# Nanobody replacements against a Sulfolobaceae HMA domain-containing protein

The target is an HMA domain-containing protein from Sulfolobaceae: MQEISFKVSGIYCENCVRKVYKALSTLKGVTDIQIIPNFNEEYAEVRLKCERKIPKEEIEDVISEVSQETPYHEYKVIWVKRRLLFS

The starting nanobody, numbered sequentially rather than by an antibody scheme: QVQLVESGGGLVQAGGSLRLSCAASGSIYIFPYMGWYRQAPGKQRELVAAIDLLGGTDYADSVKGRFTISRGNAKNTVYLQMNSLSVEDTAVYYCAARATGNLDITLRGVEYDYWGQGTQVTVSS

Computed backbone of the complex, before any changes:
């Protein structure tokens, strides 16, 4: 099992989180999704638990698709090199 | 320190309606699962209704068609609309929430991390 952490920009309300959650739930092998929004800074921190190593491109693709489907929203994956805020 | 605060309980006549509200404070998470449980005197706590972020809902058989769970616009807010109440609905109602979305479990099988202190609902005949 693998854990993957990243940020998603463009997240300023709970509806944004719902759309991102739905998109991430379509990734094969994802078993658990945890999201910490920071609406003031317009991003969310995401942690996935996965049964397989998911290519970063695959994650970027599902987020890009939901971004294109959501008027007035631009969601982008931001890969971070430092530990995200998860307990 | 996460706190779930229920409101909207009270005394109501049989056949009447109540709407319960639950709001979370102190949470850094968006809760993918939230639900309502109830416990009548001398009975075990039982699931009433559950809701997820994907639009899924589930209900105890005893309340199906009479109760409706929904999410509010505010972060981590859930409601329970209770219609056609009967004396058998008298209980303390608890709000519950889970911080992570385990995609392998059903709504009936969700284990909740956080619980409210409860709000009393009393239905008089």
């Amino acid at each position: 099992m693998q854990e993957i952490s990243f940020k998603v920009s463009g997240i300023y309300c709970e509806n944004c989180v719902r759309k991102v959650y739905k998109a991430l739930s379509t990734l094969k092998g994802v078993t658990d999704i945890q999201i910490i929004p920071n609406f003031n800074e317009e991003y969310a921190e995401v942690r996935l638990k996965c049964e397989r190593k998911i290519p970063k491109e695959e994650i970027e693709d599902v987020i890009s698709e939901v971004s294109q489907e959501t008027p007035y929203h631009e969601y982008k994956v931001i890969w971070v090199k430092r530990r995200l805020l998860f307990s | 320190q996460v706190q779930l605060v229920e409101s909207g309980g009270g005394l109501v006549q049989a056949g009447g309606s109540l709407r319960l509200s639950c709001a979370a404070s102190g949470s850094i998470y968006i809760f993918p699962y939230m639900g309502w449980y109830r416990q009548a005197p001398g009975k075990q706590r039982e699931l009433v209704a559950a809701i997820d972020l994907l639009g899924g809902t589930d209900y105890a058989d005893s309340v199906k068609g009479r109760f409706t769970i929904s999410r509010g616009n505010a972060k981590n807010t859930v409601y329970l609309q209770m219609n056609s109440l009967s004396v058998e609905d008298t209980a303390v109602y608890y709000c519950a929430a889970r911080a992570t979305g385990n995609l392998d479990i059903t709504l009936r099988g969700v284990e909740y991390d956080y619980w409210g202190q409860g709000t009393q609902v009393t239905v008089s005949s």

All structures and effects below are computed predictions, and real binding may differ.

## Ile30→Asn/Gly101→Phe

Ile30→Asn/Gly101→Phe is predicted to be severely damaging. Originally, Ile30 in CDR1 rests against target Glu14, Val17 and Pro37 and forms a backbone hydrogen bond with Ile35, while Gly101 in CDR3 pairs likewise with target Ile33. The mutant cannot be placed reliably. Lost hydrophobic contact or crowding of the paired backbones could be responsible, and the starting sequence remains the working design.

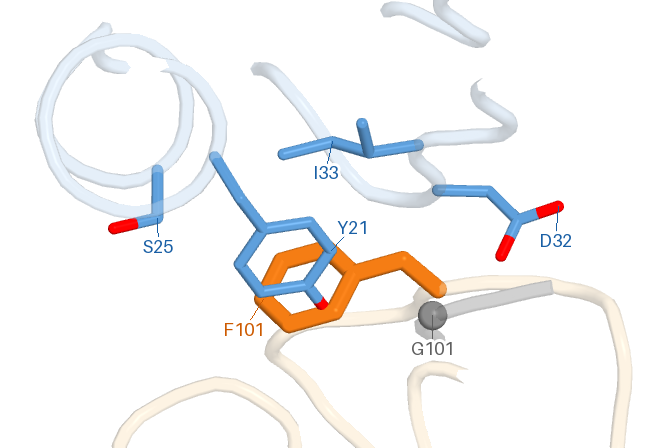
Gly101→Phe overlaid on the earlier pose, with the old residue gray, the new orange, and target Tyr21, Ser25, Asp32 and Ile33 blue. These views use one predicted model apiece and draw its polar contacts as dashes; the text counts only contacts that most of the models share.

## Asn102→Ile

With Asn102→Ile in CDR3, predicted affinity is essentially unchanged. The asparagine's backbone hydrogen-bonds to target Asp32, whereas isoleucine only grazes Thr31 and Asp32. That bond seems dispensable, but the replacement is not kept.

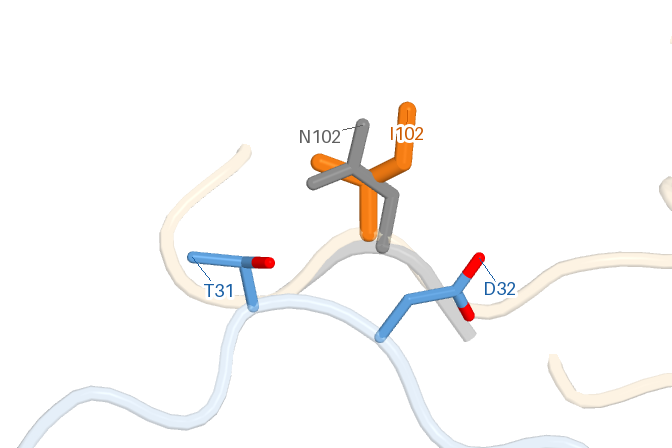
Asn102→Ile beside target Thr31 and Asp32.

## Leu103→Pro

Leu103→Pro in CDR3 is expected to enhance affinity. Leucine contacts target Ser25, Val30, Thr31 and Ile33 and makes a backbone hydrogen bond with Thr31. Proline, which has no amide hydrogen, loses that bond but stays against Ser25 and Ile33. Meanwhile, binder Thr100 gains contact with target Asp32 and a hydrogen bond to Gln34. The ring may hold the loop in a favorable shape, and Pro103 enters the working design.

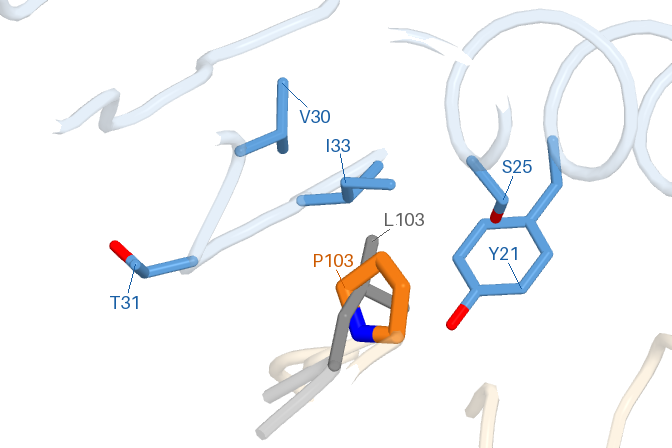
Leu103→Pro among target Tyr21, Ser25, Val30, Thr31 and Ile33.

## Ala99→Leu

Ala99→Leu in CDR3 is predicted to be tolerated, with no clear gain. Both side chains merely brush target Ile33 and Gln34, and binder Thr100 switches its hydrogen bond from target Gln34 to Asp32. The extra hydrophobic bulk apparently finds little to cover, so alanine stays.

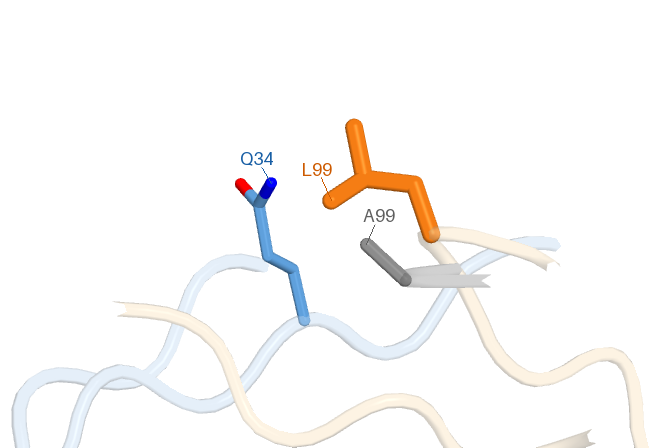
Ala99→Leu next to target Gln34.

## Phe31→Leu/Ala99→Ser/Asp104→Arg

Predicted affinity decreases sharply with Phe31→Leu/Ala99→Ser/Asp104→Arg. In the working design, Phe31 in CDR1 has no lasting target contact, while Ala99 and Asp104 in CDR3 only skim the surface. These contacts do not explain why the mutant lacks a dependable binding mode. It is dropped.

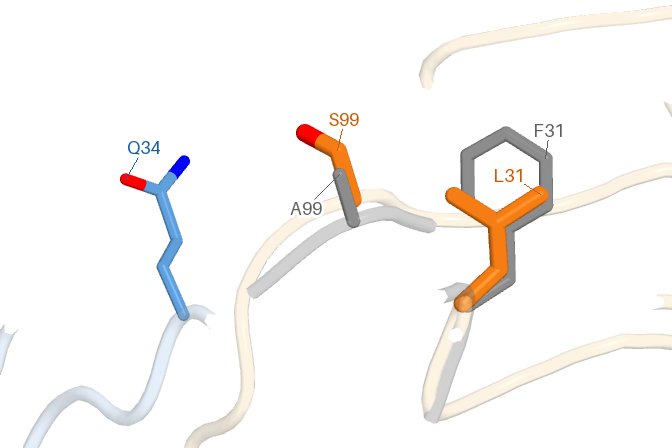
Ala99→Ser and Phe31→Leu superimposed on the earlier pose, with target Gln34.

## Leu54→Tyr

Leu54→Tyr in CDR2 is predicted to weaken binding greatly. Leucine lies against Tyr21 and Lys22 on the target helix, and with tyrosine no convincing complex emerges. The longer, rigid ring and its polar hydroxyl probably fit poorly where a compact aliphatic group sits well. Leu54 is retained.

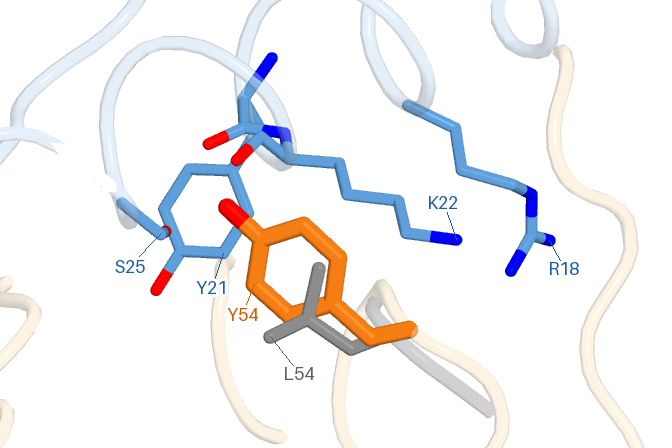
Leu54→Tyr laid over the earlier pose, near target Arg18, Tyr21, Lys22 and Ser25.

## Ile30→Leu/Tyr33→Trp/Asn102→Arg

The Ile30→Leu/Tyr33→Trp/Asn102→Arg mutant is a much poorer predicted binder and is set aside. Beforehand, Ile30 meets target Glu14 and Val17, Tyr33 in CDR1 lightly touches target Tyr21, and Asn102 hydrogen-bonds to the backbone of target Thr31. The new contacts are too uncertain to read. Altered branching at 30 or added bulk at either other site might disturb the fit.

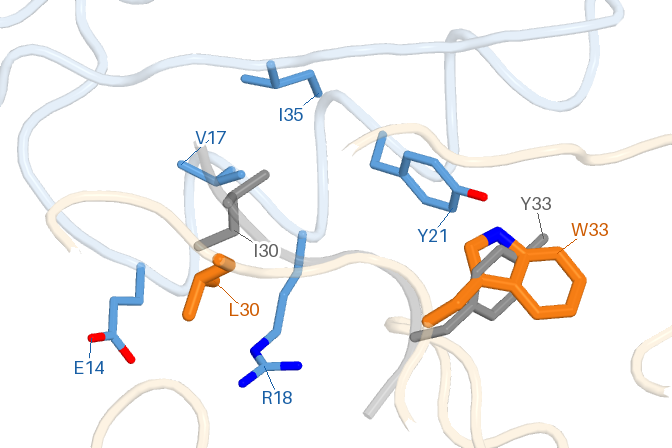
Ile30→Leu and Tyr33→Trp with target Glu14, Val17, Arg18, Tyr21 and Ile35.

## Tyr33→Leu/Leu53→Trp/Pro103→Ile

Tyr33→Leu/Leu53→Trp/Pro103→Ile is expected to reduce affinity drastically. Leu53 in CDR2 normally leans on target Tyr21, with its backbone hydrogen-bonded to Arg18. Tryptophan may be too large for this helix face, though the loss of Tyr33 or the proline ring could also matter. The mutant has no trustworthy placement and is discarded.

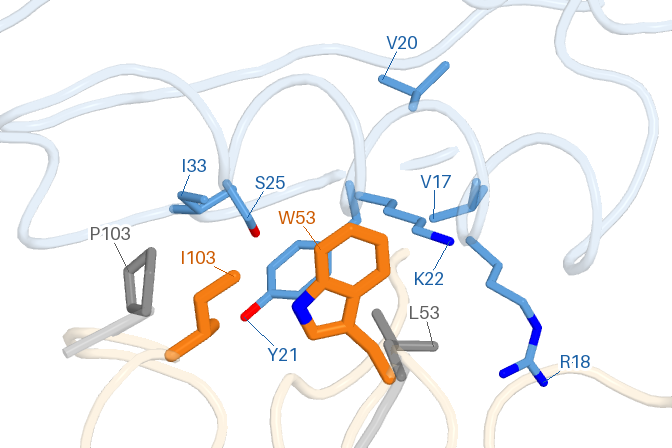
Leu53→Trp and Pro103→Ile overlaid on the earlier pose, with target Val17, Arg18, Tyr21, Ser25 and Ile33.

## Pro32→Trp/Gly101→Ile/Pro103→Ile

Pro32→Trp/Gly101→Ile/Pro103→Ile is predicted to be highly damaging. Pro32 in CDR1 sits against target Tyr21, Gly101 pairs with target Ile33, and Pro103 contacts target Ser25 and Ile33. Enlarging all three plausibly holds the loops off the surface, but there is no reliable complex to confirm this. The working design is unchanged.

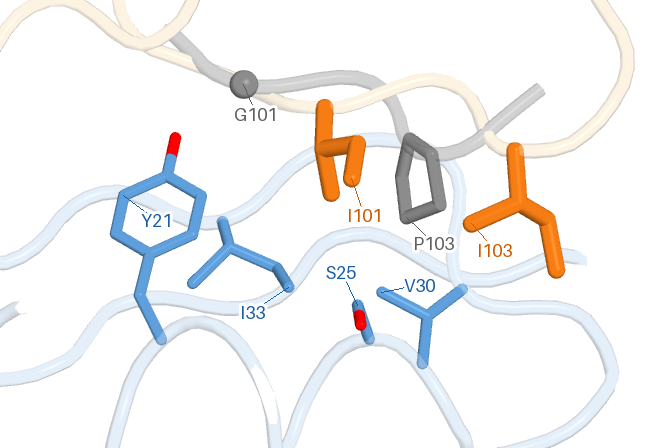
Gly101→Ile and Pro103→Ile near target Tyr21, Ser25, Val30 and Ile33.

## Ala99→Ser/Asp104→Arg

Predicted affinity increases with Ala99→Ser/Asp104→Arg. Two marginal positions acquire polar partners: Ser99 hydrogen-bonds to target Gln34, taking over from binder Thr100, and Arg104 forms a salt bridge with target Glu51. Pro103 also gains contact with target Val30. Both the hydroxyl and the charge reversal make chemical sense, although their contributions cannot be separated, and both are carried forward. The earlier triple mutant differs only by Phe31→Leu, which implicates that replacement in its loss.

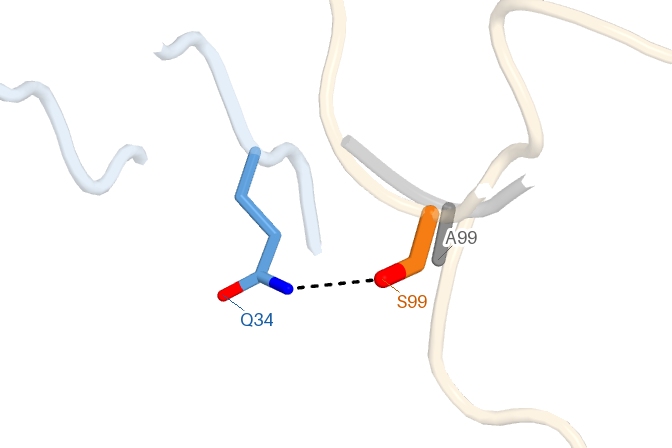
Ala99→Ser beside target Gln34.

## Ile30→Val/Tyr33→Asn/Pro103→Thr

Ile30→Val/Tyr33→Asn/Pro103→Thr gives a poorer predicted binder. The shorter Val30 keeps its backbone bond but no longer reaches target Glu14, and Asn33 loses the faint contact with target Tyr21. Thr103 hydrogen-bonds to the backbone of target Val30 and Thr31 but leaves Ser25 and Ile33, while binder Asn102 lets go of target Thr31. The new hydrogen bonds seemingly do not repay the lost packing, and none of these replacements is kept.

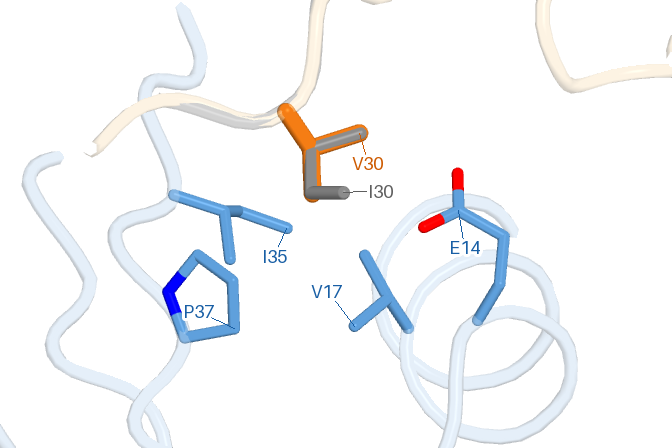
Ile30→Val among target Glu14, Val17, Ile35 and Pro37.

## Ile28→Glu/Tyr33→Phe/Arg104→Trp

Together, Ile28→Glu/Tyr33→Phe/Arg104→Trp are predicted to weaken binding severely. Ile28 in CDR1 covers target Ile36, a hydrophobic side chain that the charged glutamate hardly engages. Trp104 trades the salt bridge for contact with target Thr31 and a hydrogen bond to the Val30 backbone, and Ser99 loses its bond to target Gln34. Phe33 grazes target Tyr21 as tyrosine does, so positions 28 and 104 are the likelier causes. The mutant is not adopted.

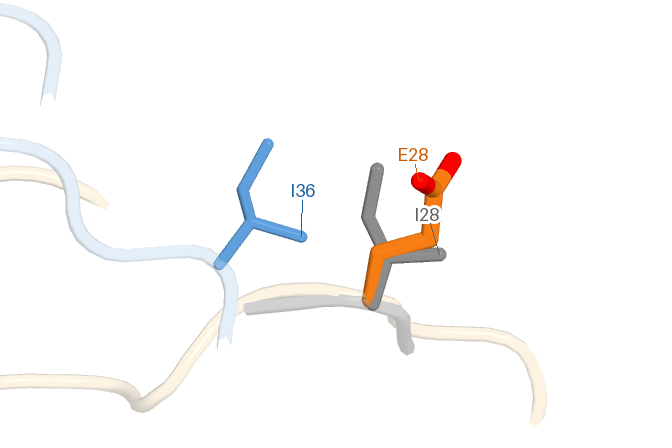
Ile28→Glu next to target Ile36.

## Pro103→Asn

Pro103→Asn is expected to reduce affinity. Asparagine hydrogen-bonds to the backbone of target Ser25 but gives up proline's packing against Ser25, Val30, Thr31 and Ile33. A new salt bridge from binder Arg98 to target Asp32 does not compensate. This site appears to prefer a snug nonpolar ring, so proline stays.

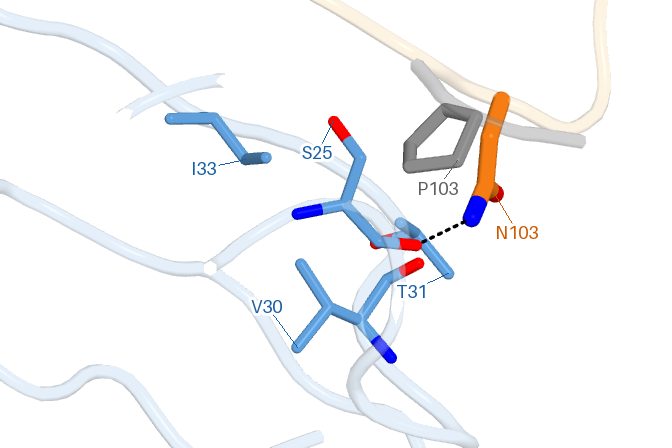
Pro103→Asn with target Ser25, Val30, Thr31 and Ile33.

## Phe31→Leu/Gly56→Ser/Gly109→Asp

Phe31→Leu/Gly56→Ser/Gly109→Asp, one replacement in each CDR, is predicted to be advantageous and joins the working design. None of these positions contacts the target consistently before or after, so contacts do not explain the gain. Replacing glycines might restrict loop motion. Since Phe31→Leu is predicted to be damaging without the other two, its effect seems to depend on context.

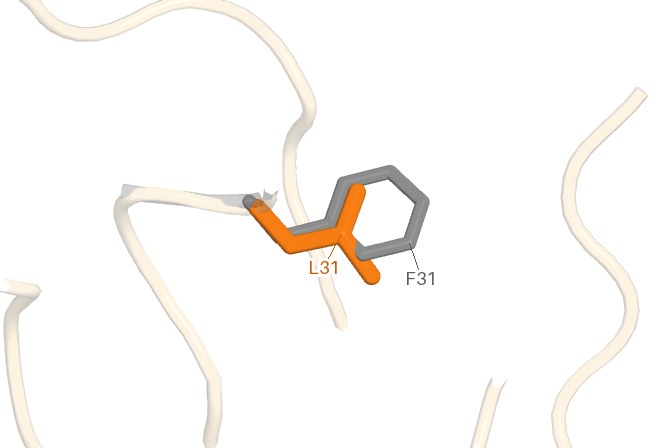
Phe31→Leu, with no target residue near enough to be drawn.

## Ser99→Phe/Gly101→Ser

With Ser99→Phe/Gly101→Ser, predicted affinity decreases steeply. Phenylalanine removes the hydroxyl available to target Gln34, and serine adds a side chain where the binder backbone pairs with target Ile33. The mutant cannot be positioned with confidence and is rejected. Leucine's earlier tolerance at 99 casts some suspicion on position 101, but either replacement could be responsible.

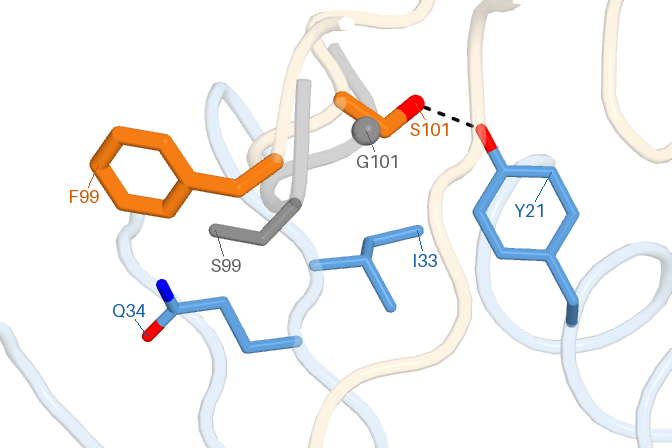
Gly101→Ser and Ser99→Phe near target Tyr21, Ile33 and Gln34.

## Pro103→Leu

The reversion Pro103→Leu is predicted to weaken binding. Leucine reaches target Tyr21 and keeps Ser25, but loses Val30, Thr31 and Ile33. Gains elsewhere, including bonds from binder Arg98 and Thr100 to target Asp32, do not offset this. Hydrophobicity alone therefore seems insufficient here, and proline is retained.

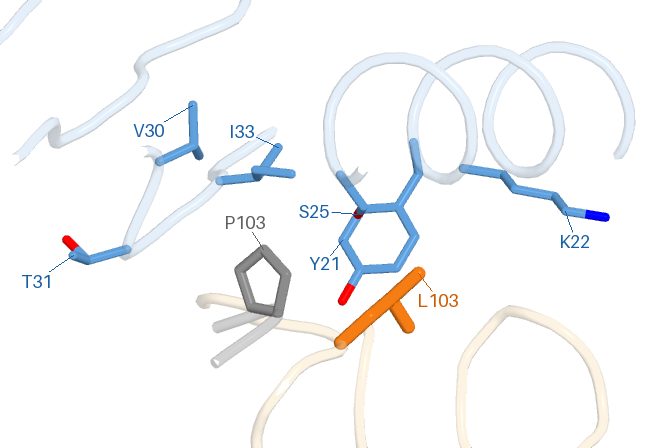
Pro103→Leu among target Tyr21, Lys22, Ser25, Val30, Thr31 and Ile33.

## What this target wants from a binder

The best design carries Phe31→Leu/Gly56→Ser/Ala99→Ser/Leu103→Pro/Asp104→Arg/Gly109→Asp. It is a far better predicted binder than the start, with a confidently modelled interface.

Its sequence: QVQLVESGGGLVQAGGSLRLSCAASGSIYILPYMGWYRQAPGKQRELVAAIDLLGSTDYADSVKGRFTISRGNAKNTVYLQMNSLSVEDTAVYYCAARSTGNPRITLRDVEYDYWGQGTQVTVSS

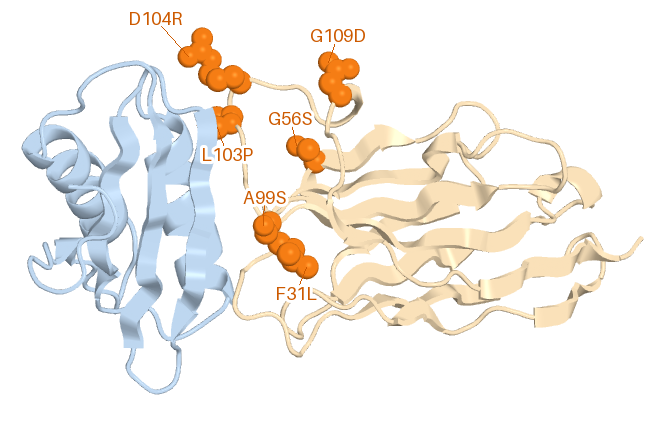
The final complex, with the target pale blue, the binder pale orange and side chains differing from the start as orange spheres.

The predictions favor backbone pairing with the target's strand, from binder Ile30 to target Ile35 and from binder Gly101 to target Ile33. Nonpolar contacts surround this pairing: binder Ile28 and Tyr29 cover target Ile36, while binder Ile30, Pro32, Leu53 and Leu54 meet the target helix around Val17 and Tyr21.

In CDR3, they favor proline at 103, together with a small hydrogen-bonding residue at 99 and arginine at 104. The final model shows Arg104 against target Thr31 without the Glu51 salt bridge, so that bridge is uncertain. Loop residues outside the interface also matter and are best judged in combination.

The clearest things to avoid are tyrosine at binder position 54 and leucine or asparagine at 103. Charge at 28, bulky rings at 32 or 53, and replacing Ile30 or Gly101 also look unfavorable, although that evidence comes only from combined replacements.